# Mutating a minibinder against a DUF1667 domain-containing protein

The target is a DUF1667 domain-containing protein from the Terrabacteria group, possibly one domain of it.

Target sequence: MGRTGERDARALTCICCPRGCRLTVELGEAGEVAGVRGNACARGAAYARAEVSHPVRSVTTTVPVDGSARLRRLPVRTEREVPRERVLDVVRALAGVRAAAPVEIGDVVAADVAGTGVDVVATARA

Starting minibinder, 66 residues: GGHEMKMSKKEFVKELKKAAKKKGVKTVNKLSDDDFKIMYSVAKDMHRDNGFSPQQIINLHVEQLA

Predicted structure:
Amino acid sequence: MGRTGERDARALTCICCPRGCRLTVELGEAGEVAGVRGNACARGAAYARAEVSHPVRSVTTTVPVDGSARLRRLPVRTEREVPRERVLDVVRALAGVRAAAPVEIGDVVAADVAGTGVDVVATARA
Amino acid sequence: GGHEMKMSKKEFVKELKKAAKKKGVKTVNKLSDDDFKIMYSVAKDMHRDNGFSPQQIINLHVEQLA
């Protein structure tokens, strides 16, 4: 009932054992753990549940860019994942951000976005 | 997949222009096809990665164009 093959499944490598069991964690519609497979022992299952209980997301968006002959919209993304509950904070913080050409891929467009400790970087030249 | 955005690029650009016009945001008229390709590509990522609906994405883009 709480397990389906068409929902998101997250692959993890267990760190509780030298062999590194490949775990599959099945997620329900609300993002809850619906099941864990691939664990050789109970500690692998507990590890998997703990790891996915704090979901993280990368955030991709555009910001305006000035002074580019090619683009007026610059694609950007967080350089690391942020907690899922912070995604909207990041998007809103980026609403007031503008970039100025020249821009190279990897240039920091916003540092420590929304107080997450994560920088937002350009994913295209401009 | 159920994470893929159902709206085509052509539909996305049409709806983006419609939303911008409704809000009086004229800067959309300065965007090139390269800009729209990038905005659509990013929209697919936002939908796939974070579940934003096409309309939410369009509204965010218009807000930044204003």

The target site includes strand residues T60, T61, T62 and P75, a basic stretch around R72 and R73, and a nonpolar helical patch at V87, L88 and V91. Binder helix 3 lies against the strands and arginines, while binder F52 and L60 cover the nonpolar patch. All structures and effects are computed rather than measured, with each effect based on how a model rates the predicted interface. Every mutant is compared with the working design, the best so far.

## D35E, F52G and H61K

Together, these mutations are predicted to weaken binding greatly. Originally, binder D35 hydrogen-bonds to the backbone of target R72 and R73, F52 covers the nonpolar patch, and H61 hydrogen-bonds to target T62. Glycine removes the aromatic ring, and the other replacements alter polar reach. The mutant cannot be placed reliably, so no single loss can be blamed.

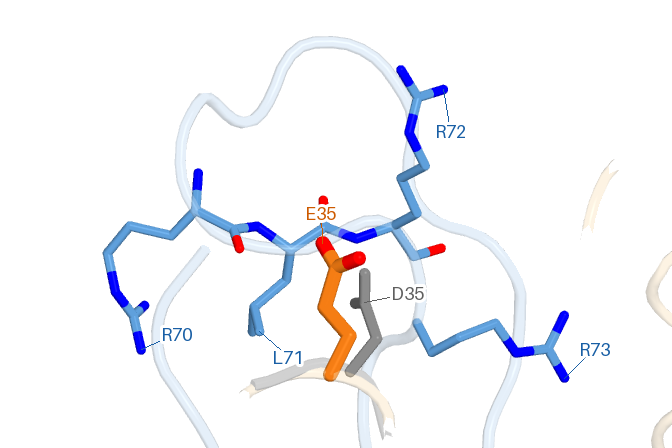
D35E overlaid on the earlier pose near target R70, L71, R72 and R73, with the old side chain gray, the new orange and target residues blue. Throughout, dashed lines are the polar contacts of just the one model drawn; the discussion ignores those that don't recur across predictions.

## H3Y

H3Y leaves predicted affinity essentially unchanged and is not kept. Neither histidine nor tyrosine at this binder loop position touches the target consistently, which probably explains the indifference.

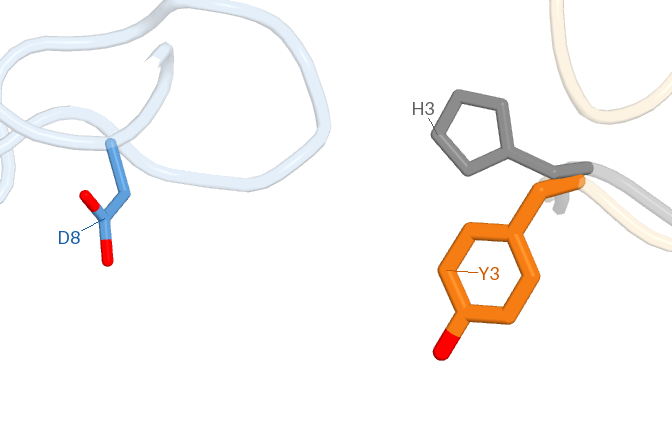
H3Y with target D8.

## D35P, D45N and L60Y

The modelled interface deteriorates sharply with this combination, leaving no dependable pose. Proline removes the binder D35 carboxylate and may distort helix 3. Binder D45 had rested against target T60, and L60 against target V91, where tyrosine may be too bulky. These possible costs cannot be separated.

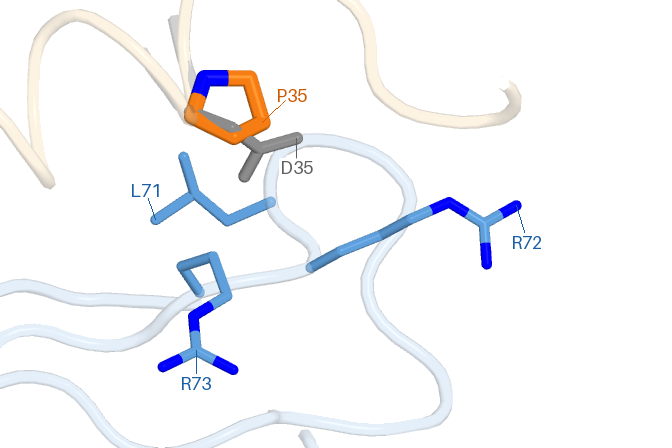
D35P overlaid on the earlier pose beside target L71, R72 and R73.

## H61T

H61T comes out behind in the prediction. The histidine on binder helix 4 touches and hydrogen-bonds to target T62, whereas threonine, apparently too short, makes no lasting contact. Binder Q64 also loses its bond to the target T62 backbone, though it gains one to target T61.

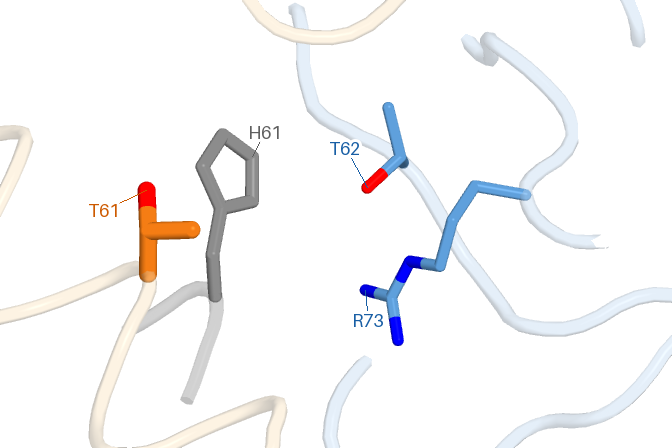
H61T with target T62 and R73.

## I38M, D49E and L60V

Predicted affinity is much lower for this mutant, and its placement is uncertain. Binder I38 had fitted against target L71 and P75, and L60 against target V91, while D49 only grazed target R57 and S58. Reshaping the nonpolar contacts may spoil the fit, but no mutation is tested alone.

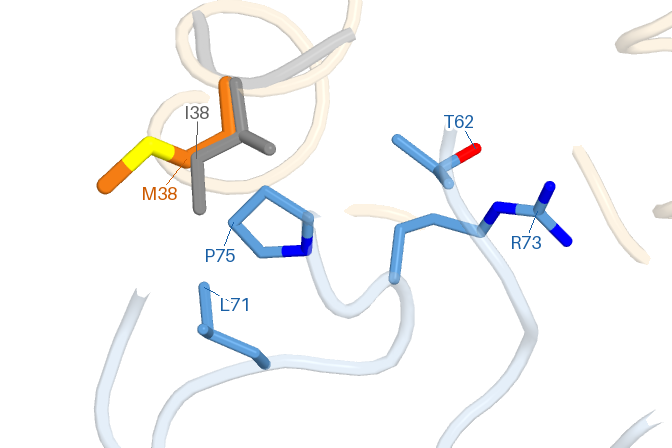
I38M overlaid on the earlier pose among target T62, L71, R73 and P75.

## D34R, D35E and N50D

This mutant falls far behind in the prediction and has no trustworthy pose. D34R puts a positive charge near target R70, and D35E lengthens a side chain that bonded to the target backbone. N50D removes the amide donor that probably supplied the bond to the backbone of target S58. Any of these could contribute.

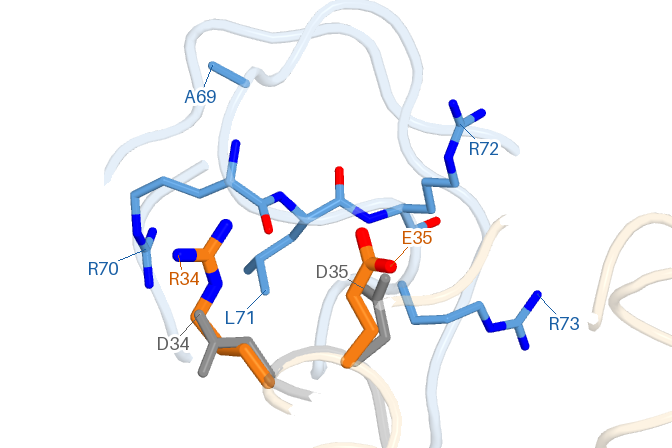
D35E and D34R overlaid on the earlier pose near target R70, L71, R72 and R73.

## M39D

M39D is predicted to strengthen binding and gives the new working design. Methionine on binder helix 3 simply leans against target R73, whereas aspartate forms salt bridges with both R72 and R73. Charge complementarity is the likely benefit. Nearby contacts shift too, as binder F36 meets target R72 and binder K30 lets go of it.

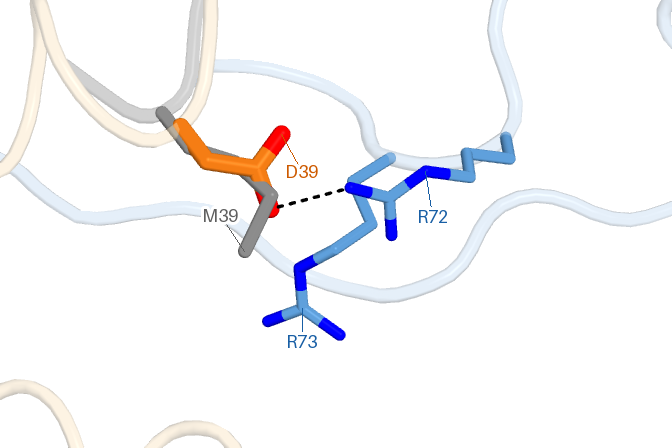
M39D with target R72 and R73.

## D35N, D39S and Q64V

These mutations lower predicted affinity steeply, and no reliable complex emerges. D35N and D39S remove negative charges facing the target arginines. On binder helix 4, valine cannot reproduce the hydrogen bonds from Q64 to target R73 and the backbone of target T62 and L94. The combined polar losses plausibly account for the decline.

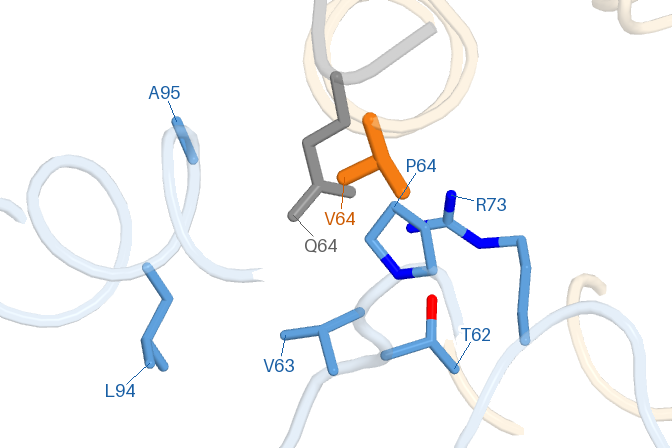
Q64V overlaid on the earlier pose near target T62, P64, R73, L94 and A95.

## K30E

With K30E, the modelled interface deteriorates severely. K30, on binder helix 2, has no persistent target contact in the working design, and the mutant cannot be positioned with confidence. The contacts do not explain this result.

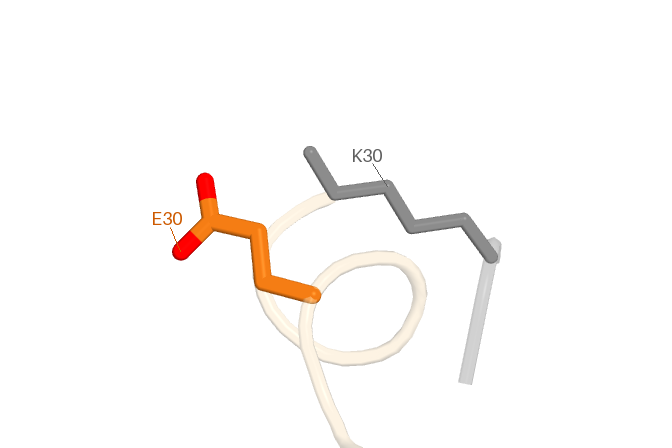
K30E overlaid on the earlier pose, with no target residue close enough to draw.

## I38V

I38V comes out about level in the prediction and is set aside. Both side chains reach from binder helix 3 to target P75, suggesting that isoleucine's extra carbon adds little.

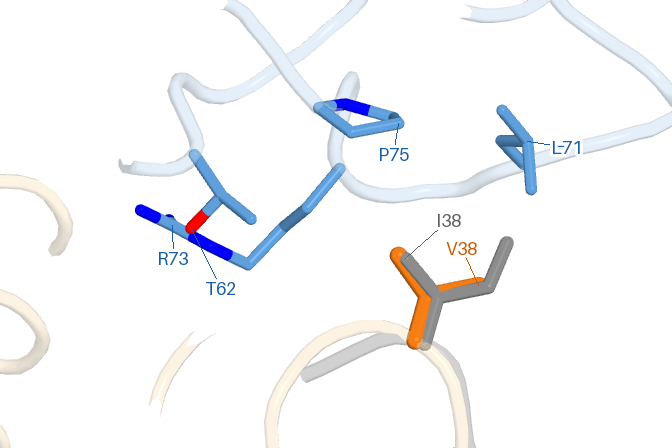
I38V with target T62, L71, R73 and P75.

## V42A

V42A is predicted to weaken binding greatly. Binder V42 sits against target T60, T61 and T62, and the alanine mutant finds no convincing pose. In this sequence, valine's methyl groups may be needed to seat helix 3 on the strand.

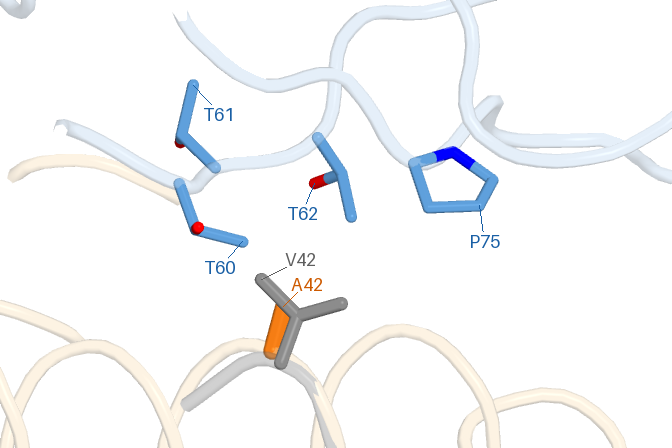
V42A overlaid on the earlier pose against target T60, T61, T62 and P75.

## K30E, D34A and I38V

This mutant comes out far ahead in the prediction, and all three mutations join M39D in the working design. Binder E30 forms a salt bridge with target R72, while binder D39 loses its own bridge to that arginine. Binder A34 brushes target R70 and L71, where aspartate had no stable contact. Binder V38 keeps the contact with target P75 and adds L71 and R73.

Alone, K30E was strongly unfavorable and I38V neutral, so their effects here could not have been read from the single mutants. Alanine may favor helix 3 or relieve repulsion among the binder's acidic residues, but D34A is not tested by itself.

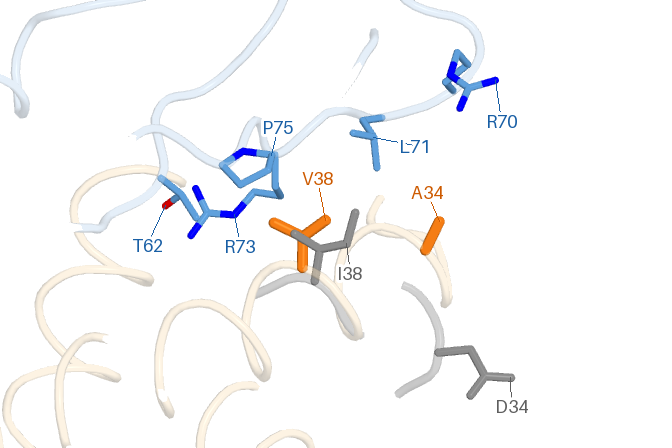
I38V and D34A with target R70, L71, R73 and P75.

## A34Q, D35Y and E63L

Predicted affinity is far lower with this trio, and the pose becomes uncertain. Binder A34 had little target contact and E63 none that persisted, whereas D35 bonded to the backbone of target R72 and R73. Bulky tyrosine is therefore a reasonable suspect, though an unproven one.

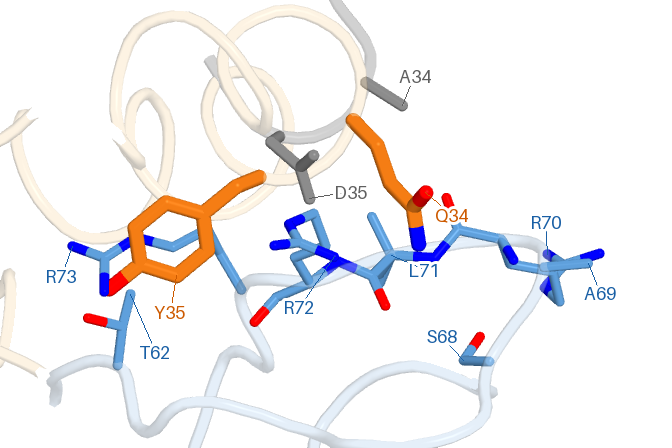
D35Y and A34Q overlaid on the earlier pose near target R70, L71, R72 and R73.

## V42A alongside E30, A34 and V38

This time V42A leaves predicted binding about the same, and valine stays. Alanine still touches target T61 but gives up T60, T62 and P75, while binder D39 gains a hydrogen bond to target T62. The improved surrounding interface may now absorb a loss that was costly earlier.

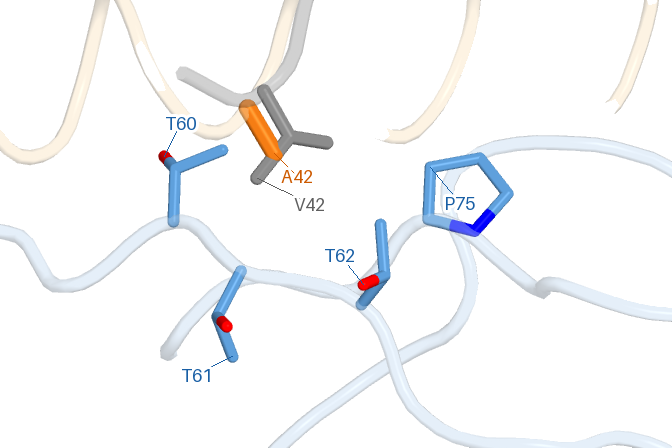
V42A with target T60, T61, T62 and P75.

## E30K

Reverting to lysine makes no appreciable difference to predicted affinity, so E30 is retained. Lysine loses the salt bridge and brings a like charge near target R72, yet still lies against it and makes a backbone hydrogen bond. The earlier gain thus appears not to require that salt bridge, which points to D34A, alone or with I38V.

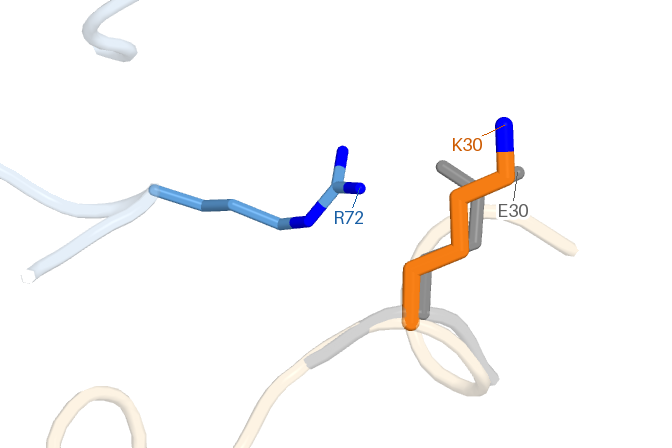
E30K with target R72.

## E30L

The modelled interface deteriorates greatly with E30L. Leucine still touches target R72, without a salt bridge, but binder L31 and D35 lose their contacts with target R73. New contacts appear around target V59 and T60, suggesting a shifted binder. Because lysine is tolerated, that shift is a likelier cause than the missing negative charge.

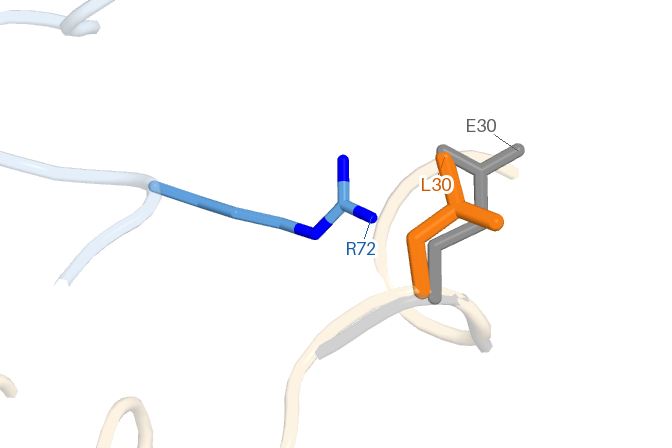
E30L beside target R72, with the old binder overlaid on the new pose.

## E30D

E30D ties, roughly, with the working design in the prediction and is not adopted. The shorter aspartate touches target R72 without forming the salt bridge, again suggesting that this bridge is dispensable.

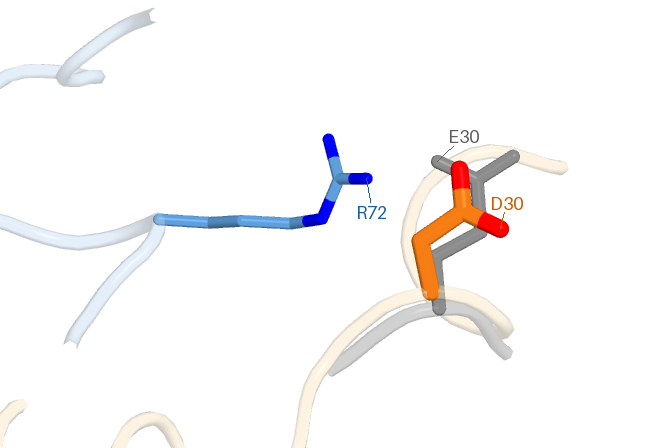
E30D with target R72.

## The final design and what the target favors

The best design carries K30E, D34A, I38V and M39D. It comes out far ahead of the start in the prediction, with a confidently modelled interface.

Final sequence: GGHEMKMSKKEFVKELKKAAKKKGVKTVNELSDADFKVDYSVAKDMHRDNGFSPQQIINLHVEQLA

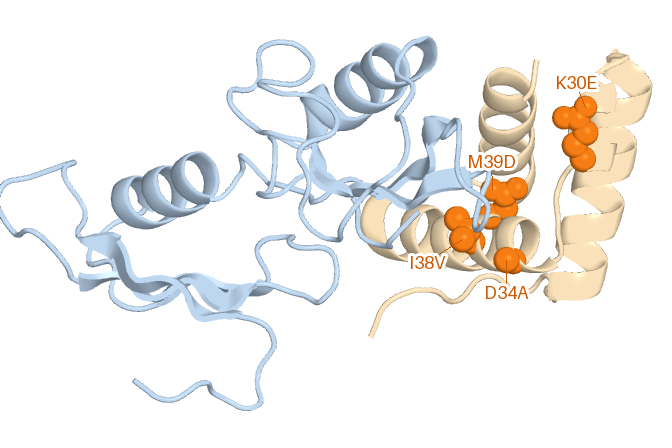
The final complex, with the target pale blue, the binder pale orange and side chains that differ from the start as orange spheres.

The predictions favor short acidic side chains facing target R72 and R73: binder D35 for backbone hydrogen bonds and D39 for a salt bridge. Every replacement of D35 fares badly, although always alongside other mutations. Nearby, they favor small A34 together with a branched nonpolar residue at 38, against target L71 and P75. In that setting, binder position 30 accepts glutamate, aspartate or lysine, but not leucine.

Along the target's threonine strand, valine is the safer choice at binder position 42, and histidine is preferred to threonine at 61. Binder N50 and Q64 supply amide hydrogen bonds, while F52 and L60 cover the nonpolar patch, though none of these is tested singly. Overall, the predictions favor preserving these polar and nonpolar matches, and they caution against assuming that a mutation keeps its effect once its neighbors change.